Client: The target is the iron-sulfur cluster assembly protein CyaY from Buchnera aphidicola subsp. Baizongia pistaciae: MKKNNSNPLKINEYHTLVNKLFLLIEENIDKNQEKCDIDCELHHNMLIINLNNTNQVIINKQESLKQIWLATKKNGYHFEYINKQWICNRTKKDFWNVLQESCVYQTNKCIQFLKNIY

The starting nanobody, numbered sequentially along its chain, is: QVQLQESGGGLVQPGGSLRLSCAASGFAFSSNRMSWVRQAPGKGLEVVSDISPDGNTKYYADSVRGRFTISRDNAKNTLYLQMNSLKPEDTAVYYCAKSTPRASGFKIKYRGPGTQVTVSS

A model of the two together, with the target as the first chain:
């Protein structure tokens, strides 16, 4: 096992960070809805992004691991909060890059996710 | 085509009651979360109340809790707002709206033209 056993992230800090992340995703989606057939809904611990006809990207809170999980039809990614970024523990990619890659192909490059709205 | 039509507004004295109705068509009403939203003169929109598709989970703004009751009749595709103990500050245009749950609260996707509620002596 190579996971960080001394992770200092407290559960309250985890929830604050995840809420901030979800709010930013929602803002990005709202700014793109005029040009893109994209929307999202929060159901319990899952933010479900609906893309065009039938495709979804599901972002799930994994509270016990203090992780965020991102799922598509083809792939799954697990993110840990490291150095003020959500980083995939397998690919080492940043969350926003993975979200962009997961959504952009299905929206014909219609949406661009920005970590900073301003 | 989503259609929402509010009714039941009017002029009422402080302490009085009104019941608002909203007729819905053009979407699967029973599968959708619904809100009552109001806009007082010179103010922004306020989500007054929200109700889950099955009617079992309800939200109320602090300003109306205990005085207003949201309900729905899925067989009639109708949303209701019972407003009791009305105050002058409840004066607003009231809108029926289809809503979506968000981390930011409730996103309002569609609303009707609204019905005026005026509370005045």
């Amino acid at each position: 096992m190579k996971k960080n056993n001394s992770n200092p992230l407290k559960i309250n800090e985890y929830h604050t960070l995840v809420n901030k992340l979800f709010l930013l995703i929602e803002e990005n989606i709202d700014k793109n809805q005029e040009k893109c057939d994209i929307d999202c809904e929060l159901h319990h611990n899952m933010l479900i992004i609906n893309l065009n006809n039938t495709n979804q990207v599901i972002i799930n809170k994994q509270e016990s691991l203090k992780q965020i999980w991102l799922a598509t039809k083809k792939n799954g990614y697990h993110f840990e909060y490291i150095n003020k970024q959500w980083i995939c523990n397998r690919t080492k990619k940043d969350f926003w890059n993975v979200l962009q890659e997961s959504c952009v192909y299905q929206t014909n490059k219609c949406i661009q996710f920005l970590k900073n709205i301003y | 085509q989503v259609q929402l039509q509010e009714s039941g507004g009017g002029l009422v004295q402080p302490g009085g009651s009104l019941r608002l109705s909203c007729a819905a068509s053009g979407f699967a009403f029973s599968s959708n979360r619904m809100s009552w939203v109001r806009q007082a003169p010179g103010k922004g929109l306020e989500v007054v109340s929200d109700i889950s598709p099955d009617g079992n989970t309800k939200y109320y703004a602090d300003s109306v809790r205990g005085r207003f009751t949201i309900s729905r009749d899925n067989a009639k595709n109708t949303l209701y707002l019972q407003m009791n103990s009305l105050k002058p500050e409840d004066t607003a245009v009231y809108y029926c709206a289809k809503s979506t749950p968000r981390a930011s609260g409730f996103k309002i996707k569609y609303r009707g033209p609204g019905t005026q509620v005026t509370v005045s002596s």

Consultant: Every structure and outcome here is a prediction, and none is a measurement.

Client: Does the mutant with R to I at position 102 and A to H at position 103 outperform the starting design?

Consultant: No, it is predicted to underperform badly. In the binder's CDR3 loop, R102 forms salt bridges with target D30 and D39, lies against E26 and C40, and hydrogen-bonds to the C40 backbone. The backbone of binder A103 bonds to target E26. The mutant has no reliable pose. Losing arginine's charge is a plausible cause, though the two mutations aren't separated.

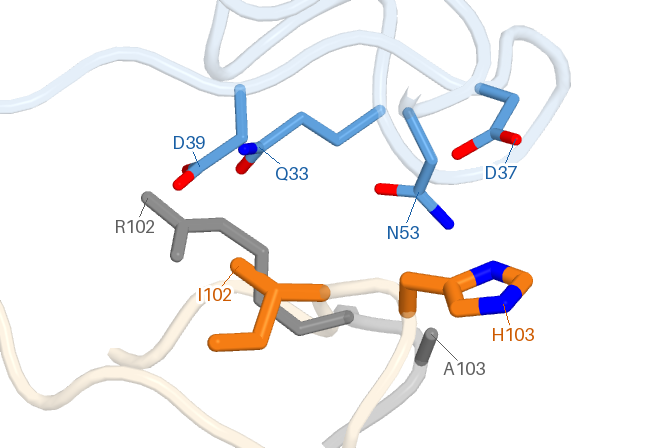
R to I at position 102 and A to H at position 103, old binder overlaid on the new pose, with old side chains gray, new ones orange, and target Q33, D37, D39 and N53 blue. Here and below, any dashes link polar atoms that lie close in one sampled model; the text counts only contacts that most of the models share.

Client: With P to K at position 101 and S to Y at position 104, would the binder hold on more firmly?

Consultant: No, about as firmly in the predictions, so the starting design stays. Binder position 101 keeps its backbone hydrogen bond to target L42. Tyrosine rests against target L23 but gives up serine's hydrogen bonds to E26, and binder T100 leaves target E41. Gains and losses may cancel.

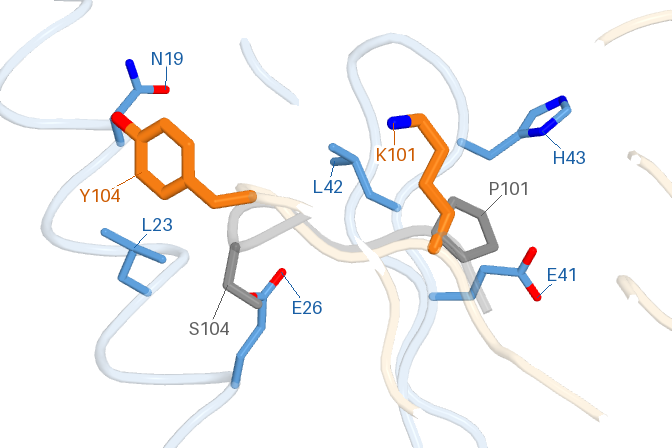
P to K at position 101 and S to Y at position 104, with target L23, E26, E41 and L42.

Client: Is binding better after A to G at position 103, or not?

Consultant: It's predicted to be far worse, with no dependable pose. Alanine's bond to target E26 uses backbone, which glycine also has, so that contact doesn't explain it. Glycine may make the loop too flexible.

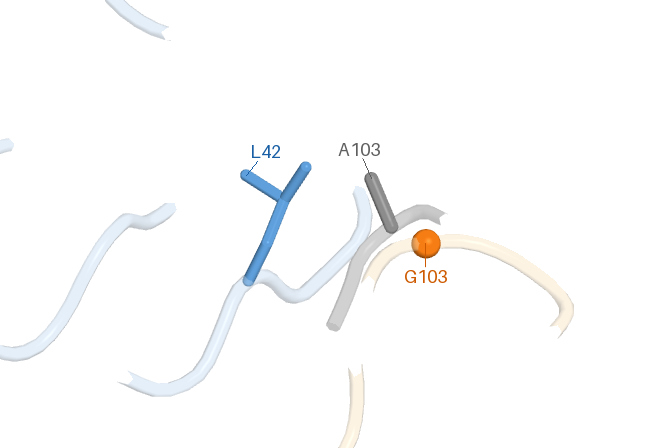
A to G at position 103, old binder overlaid on the new pose, with target L42.

Client: Tell me whether T to S at position 100 with A to L at position 103 affects binding.

Consultant: It seems to: predicted binding improves, making this the best design so far. Leucine keeps the backbone bond to target E26 and reaches N19, L23 and L42, a partly hydrophobic patch that should suit it. Serine trades contact with target E41 for a hydrogen bond to D39. Binder K98 and K109 gain salt bridges to target E41 and D37 respectively, while binder S104 loses its bonds to E26. Neither mutation can take sole credit.

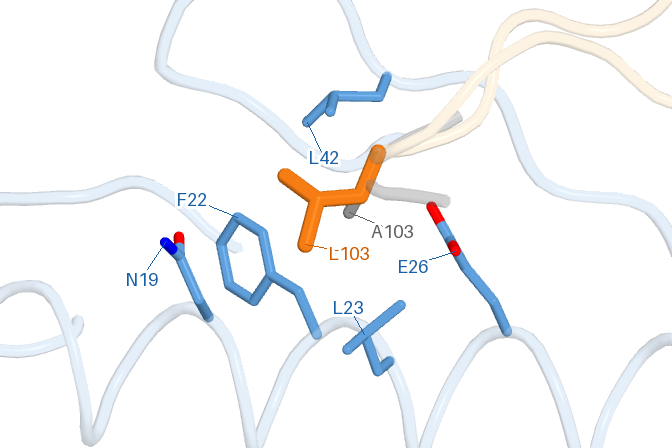
A to L at position 103, with target N19, F22, L23, E26 and L42.

Client: Does adding S to V at position 100 and L to R at position 103 outperform that design?

Consultant: No, it is predicted to fall far short, and no convincing pose emerges. Valine lacks the hydroxyl for bonding to target D39, and arginine would bring a charge beside target L23 and L42. Either could be responsible.

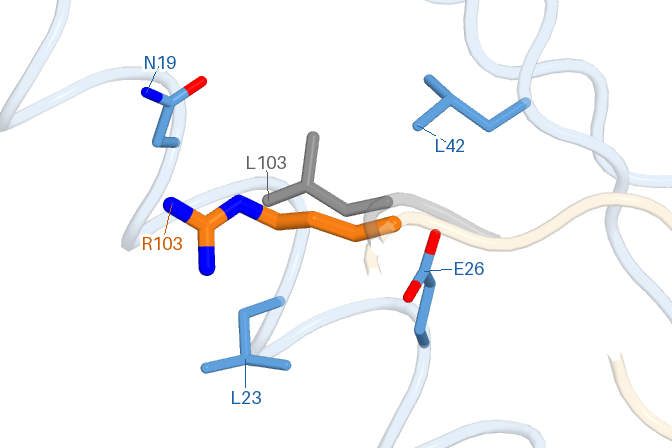
L to R at position 103, with target N19, L23, E26 and L42.

Client: Would P to K at position 101 and K to Y at position 107 give a firmer hold?

Consultant: No, the modelled hold is weaker. Tyrosine lies against target D30 and Q33 and still hydrogen-bonds to Q33, but loses lysine's salt bridge to D30, which may be the cost. Binder K101 swaps packing against target E41 for a backbone hydrogen bond. Binder K98 loses its bridge to E41, and K109 switches from target D37 to D39.

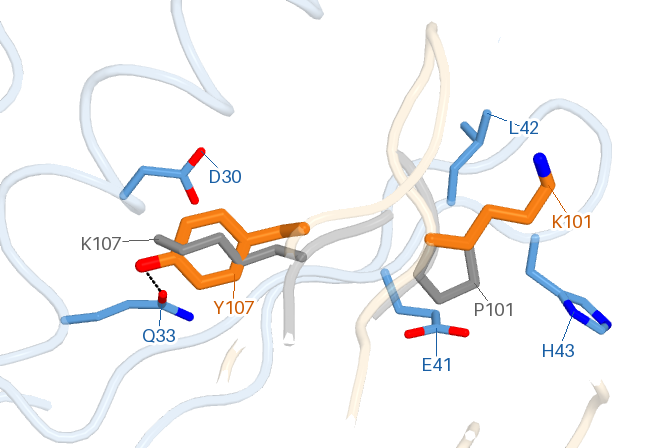
P to K at position 101 and K to Y at position 107, with target D30, Q33, E41 and L42.

Client: Is binding better after P to K at position 101 and R to H at position 102?

Consultant: No, it's predicted to be worse. Binder K98, K101 and K109 behave as in the previous mutant. Histidine still touches target E26 and C40, but both salt bridges and the bond to the C40 backbone disappear. A shorter, mostly neutral side chain seems a poor match for two aspartates.

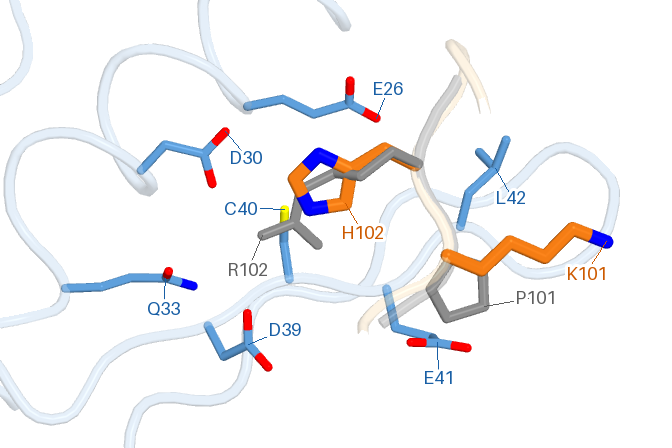
R to H at position 102 and P to K at position 101, with target E26, D30, D39, C40 and E41.

Client: Tell me whether P to K at position 101 with S to H at position 104 affects binding.

Consultant: It seems to: computed binding improves, and both mutations carry forward. Binder S104 has no steady contact in the best design so far, so histidine reaches target L23 with no serine bonds to sacrifice, unlike the earlier tyrosine. Binder K98, K101 and K109 shift as before, and L103 loses touch with target L42. This comparison alone can't divide the credit.

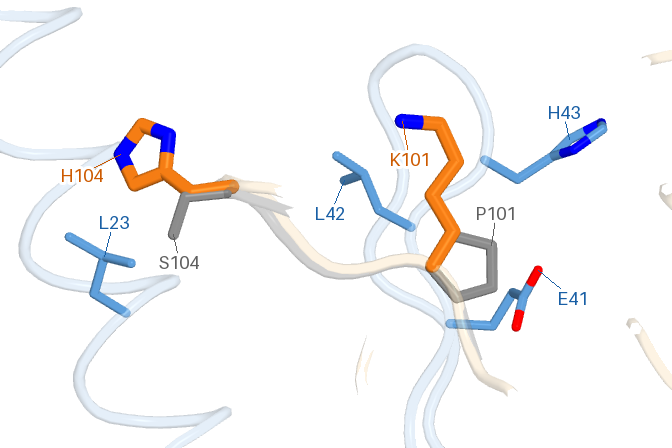
P to K at position 101 and S to H at position 104, with target L23, E41, L42 and H43.

Client: Does K to N at position 109 outperform the best design so far?

Consultant: Yes, slightly, in the predictions, and it is kept. A salt bridge to target D39 becomes a hydrogen bond. Binder K101 settles against target E41, while binder K107 gains a hydrogen bond to target Q33 and packs less against D30. These small shifts don't clearly explain the gain.

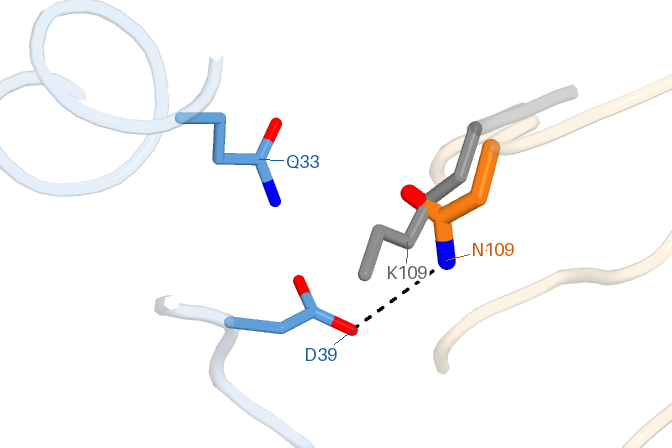
K to N at position 109, with target Q33 and D39.

Client: With K to P at position 101, would the binder hold on more firmly?

Consultant: No, it is expected to hold less firmly, which isolates lysine as the better residue here. Both touch target E41 and bond to the L42 backbone. With proline, binder R33 in CDR1 loses its salt bridge to target E41. That loss, or the reduced positive charge near an acidic surface, may outweigh new contacts with target H43, D39 and L42.

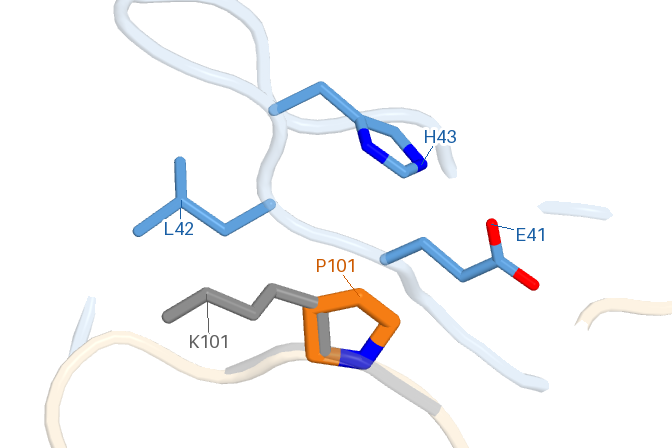
K to P at position 101, with target E41, L42 and H43.

Client: Is binding better after K to P at position 101 together with K to R at position 107?

Consultant: No, predicted binding is worse. Arginine keeps the salt bridge to target D30 and the hydrogen bond to Q33, and packs against both. Proline keeps the backbone bond to target L42, but binder N109 lets go of target D39. Since proline alone is unfavorable, arginine may not be to blame.

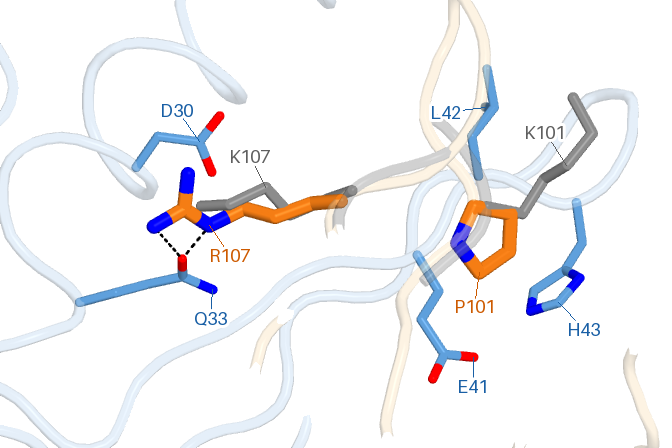
K to P at position 101 and K to R at position 107, with target D30, Q33, E41 and L42.

Client: Tell me whether R to K at position 102 affects binding.

Consultant: It seems to: predicted binding weakens sharply, leaving no trustworthy pose. Charge alone is apparently insufficient. Arginine's broad guanidinium group can offer several hydrogen bonds, whereas lysine's single amine probably cannot serve target D30, D39 and the C40 backbone at once.

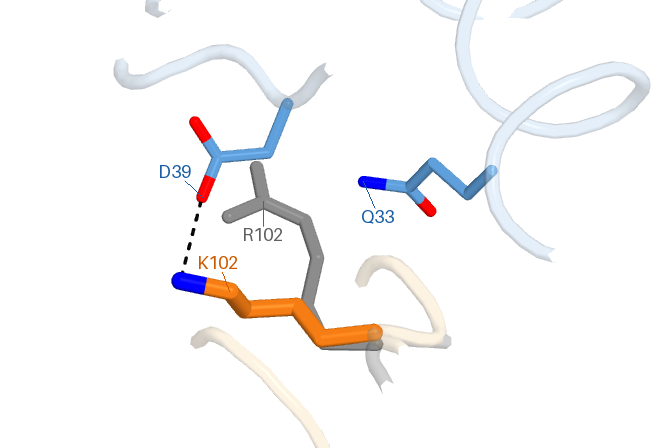
R to K at position 102, old binder overlaid on the new pose, with target Q33 and D39.

Client: Does R to H at position 33 with K to F at position 101 outperform the best design so far?

Consultant: No, it is predicted to underperform. Binder R33's salt bridge to target E41 becomes a hydrogen bond. Phenylalanine keeps lysine's contacts and adds packing against target L42, but binder L103 loses target L23, and N109 loses target D39. Removing two positive charges near E41 may be the problem.

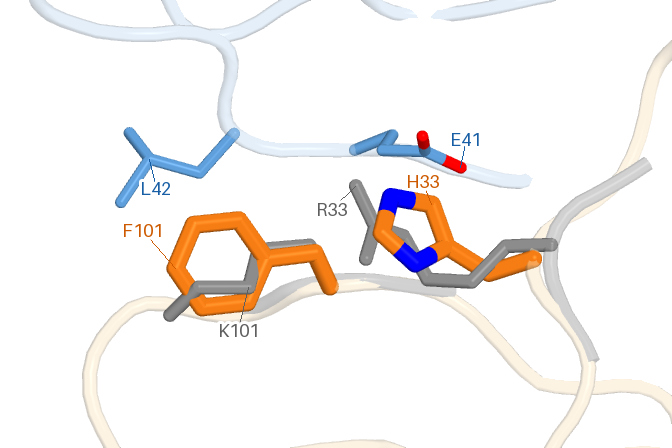
K to F at position 101 and R to H at position 33, with target E41 and L42.

Client: Would R to L at position 102 and H to V at position 104 give a firmer hold?

Consultant: No, the predicted hold is far weaker, and the binder can't be placed with confidence. Leucine cannot replace arginine's salt bridges, and valine may be too short to reach target L23 as histidine does. The other mutants at position 102 suggest that losing arginine matters more.

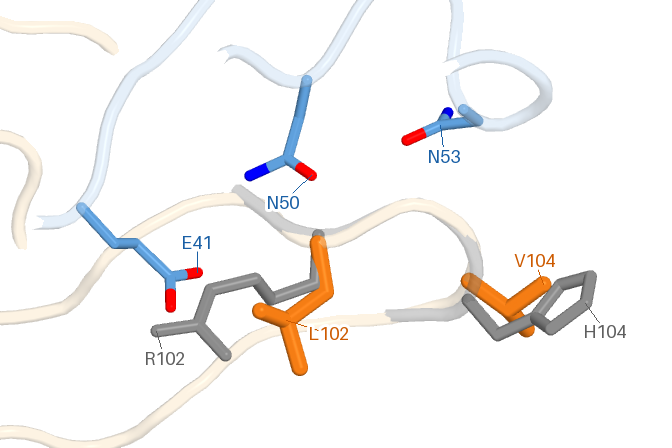
R to L at position 102 and H to V at position 104, old binder overlaid on the new pose, with target E41, N50 and N53.

Client: Which design comes out best overall?

Consultant: The one carrying S100, K101, L103, H104 and N109: QVQLQESGGGLVQPGGSLRLSCAASGFAFSSNRMSWVRQAPGKGLEVVSDISPDGNTKYYADSVRGRFTISRDNAKNTLYLQMNSLKPEDTAVYYCAKSSKRLHGFKINYRGPGTQVTVSS

It is predicted to bind far better than the start, with moderate confidence in its modelled interface.

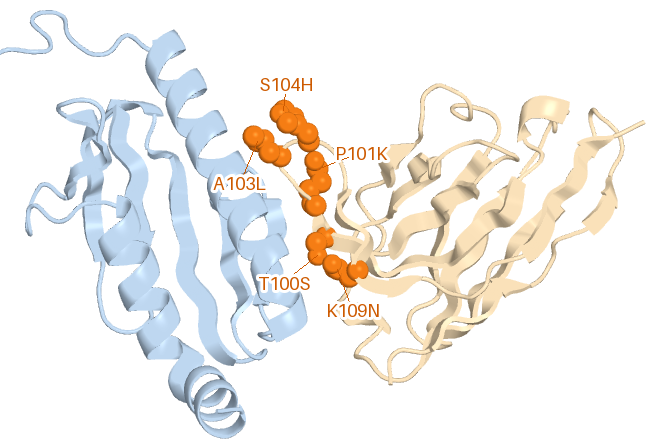
The final complex, target pale blue and binder pale orange, with side chains that differ from the start as orange spheres.

Client: What does this target want from a binder?

Consultant: The predictions favor positive charge facing its acidic residues. Above all, that means arginine at binder position 102, between target D30 and D39, supported by binder K107 at target D30 and by binder R33 and K101 near target E41. The backbone at position 101 pairs with target L42.

They also favor leucine at 103 and histidine at 104 against target L23, and small polar residues at 100 and 109 beside target D39, though of these four only 109 is changed alone. They argue against replacing R102, even with lysine, and against glycine at 103 or proline at 101. Less certainly, they discourage a charge at 103 or the loss of one at 107.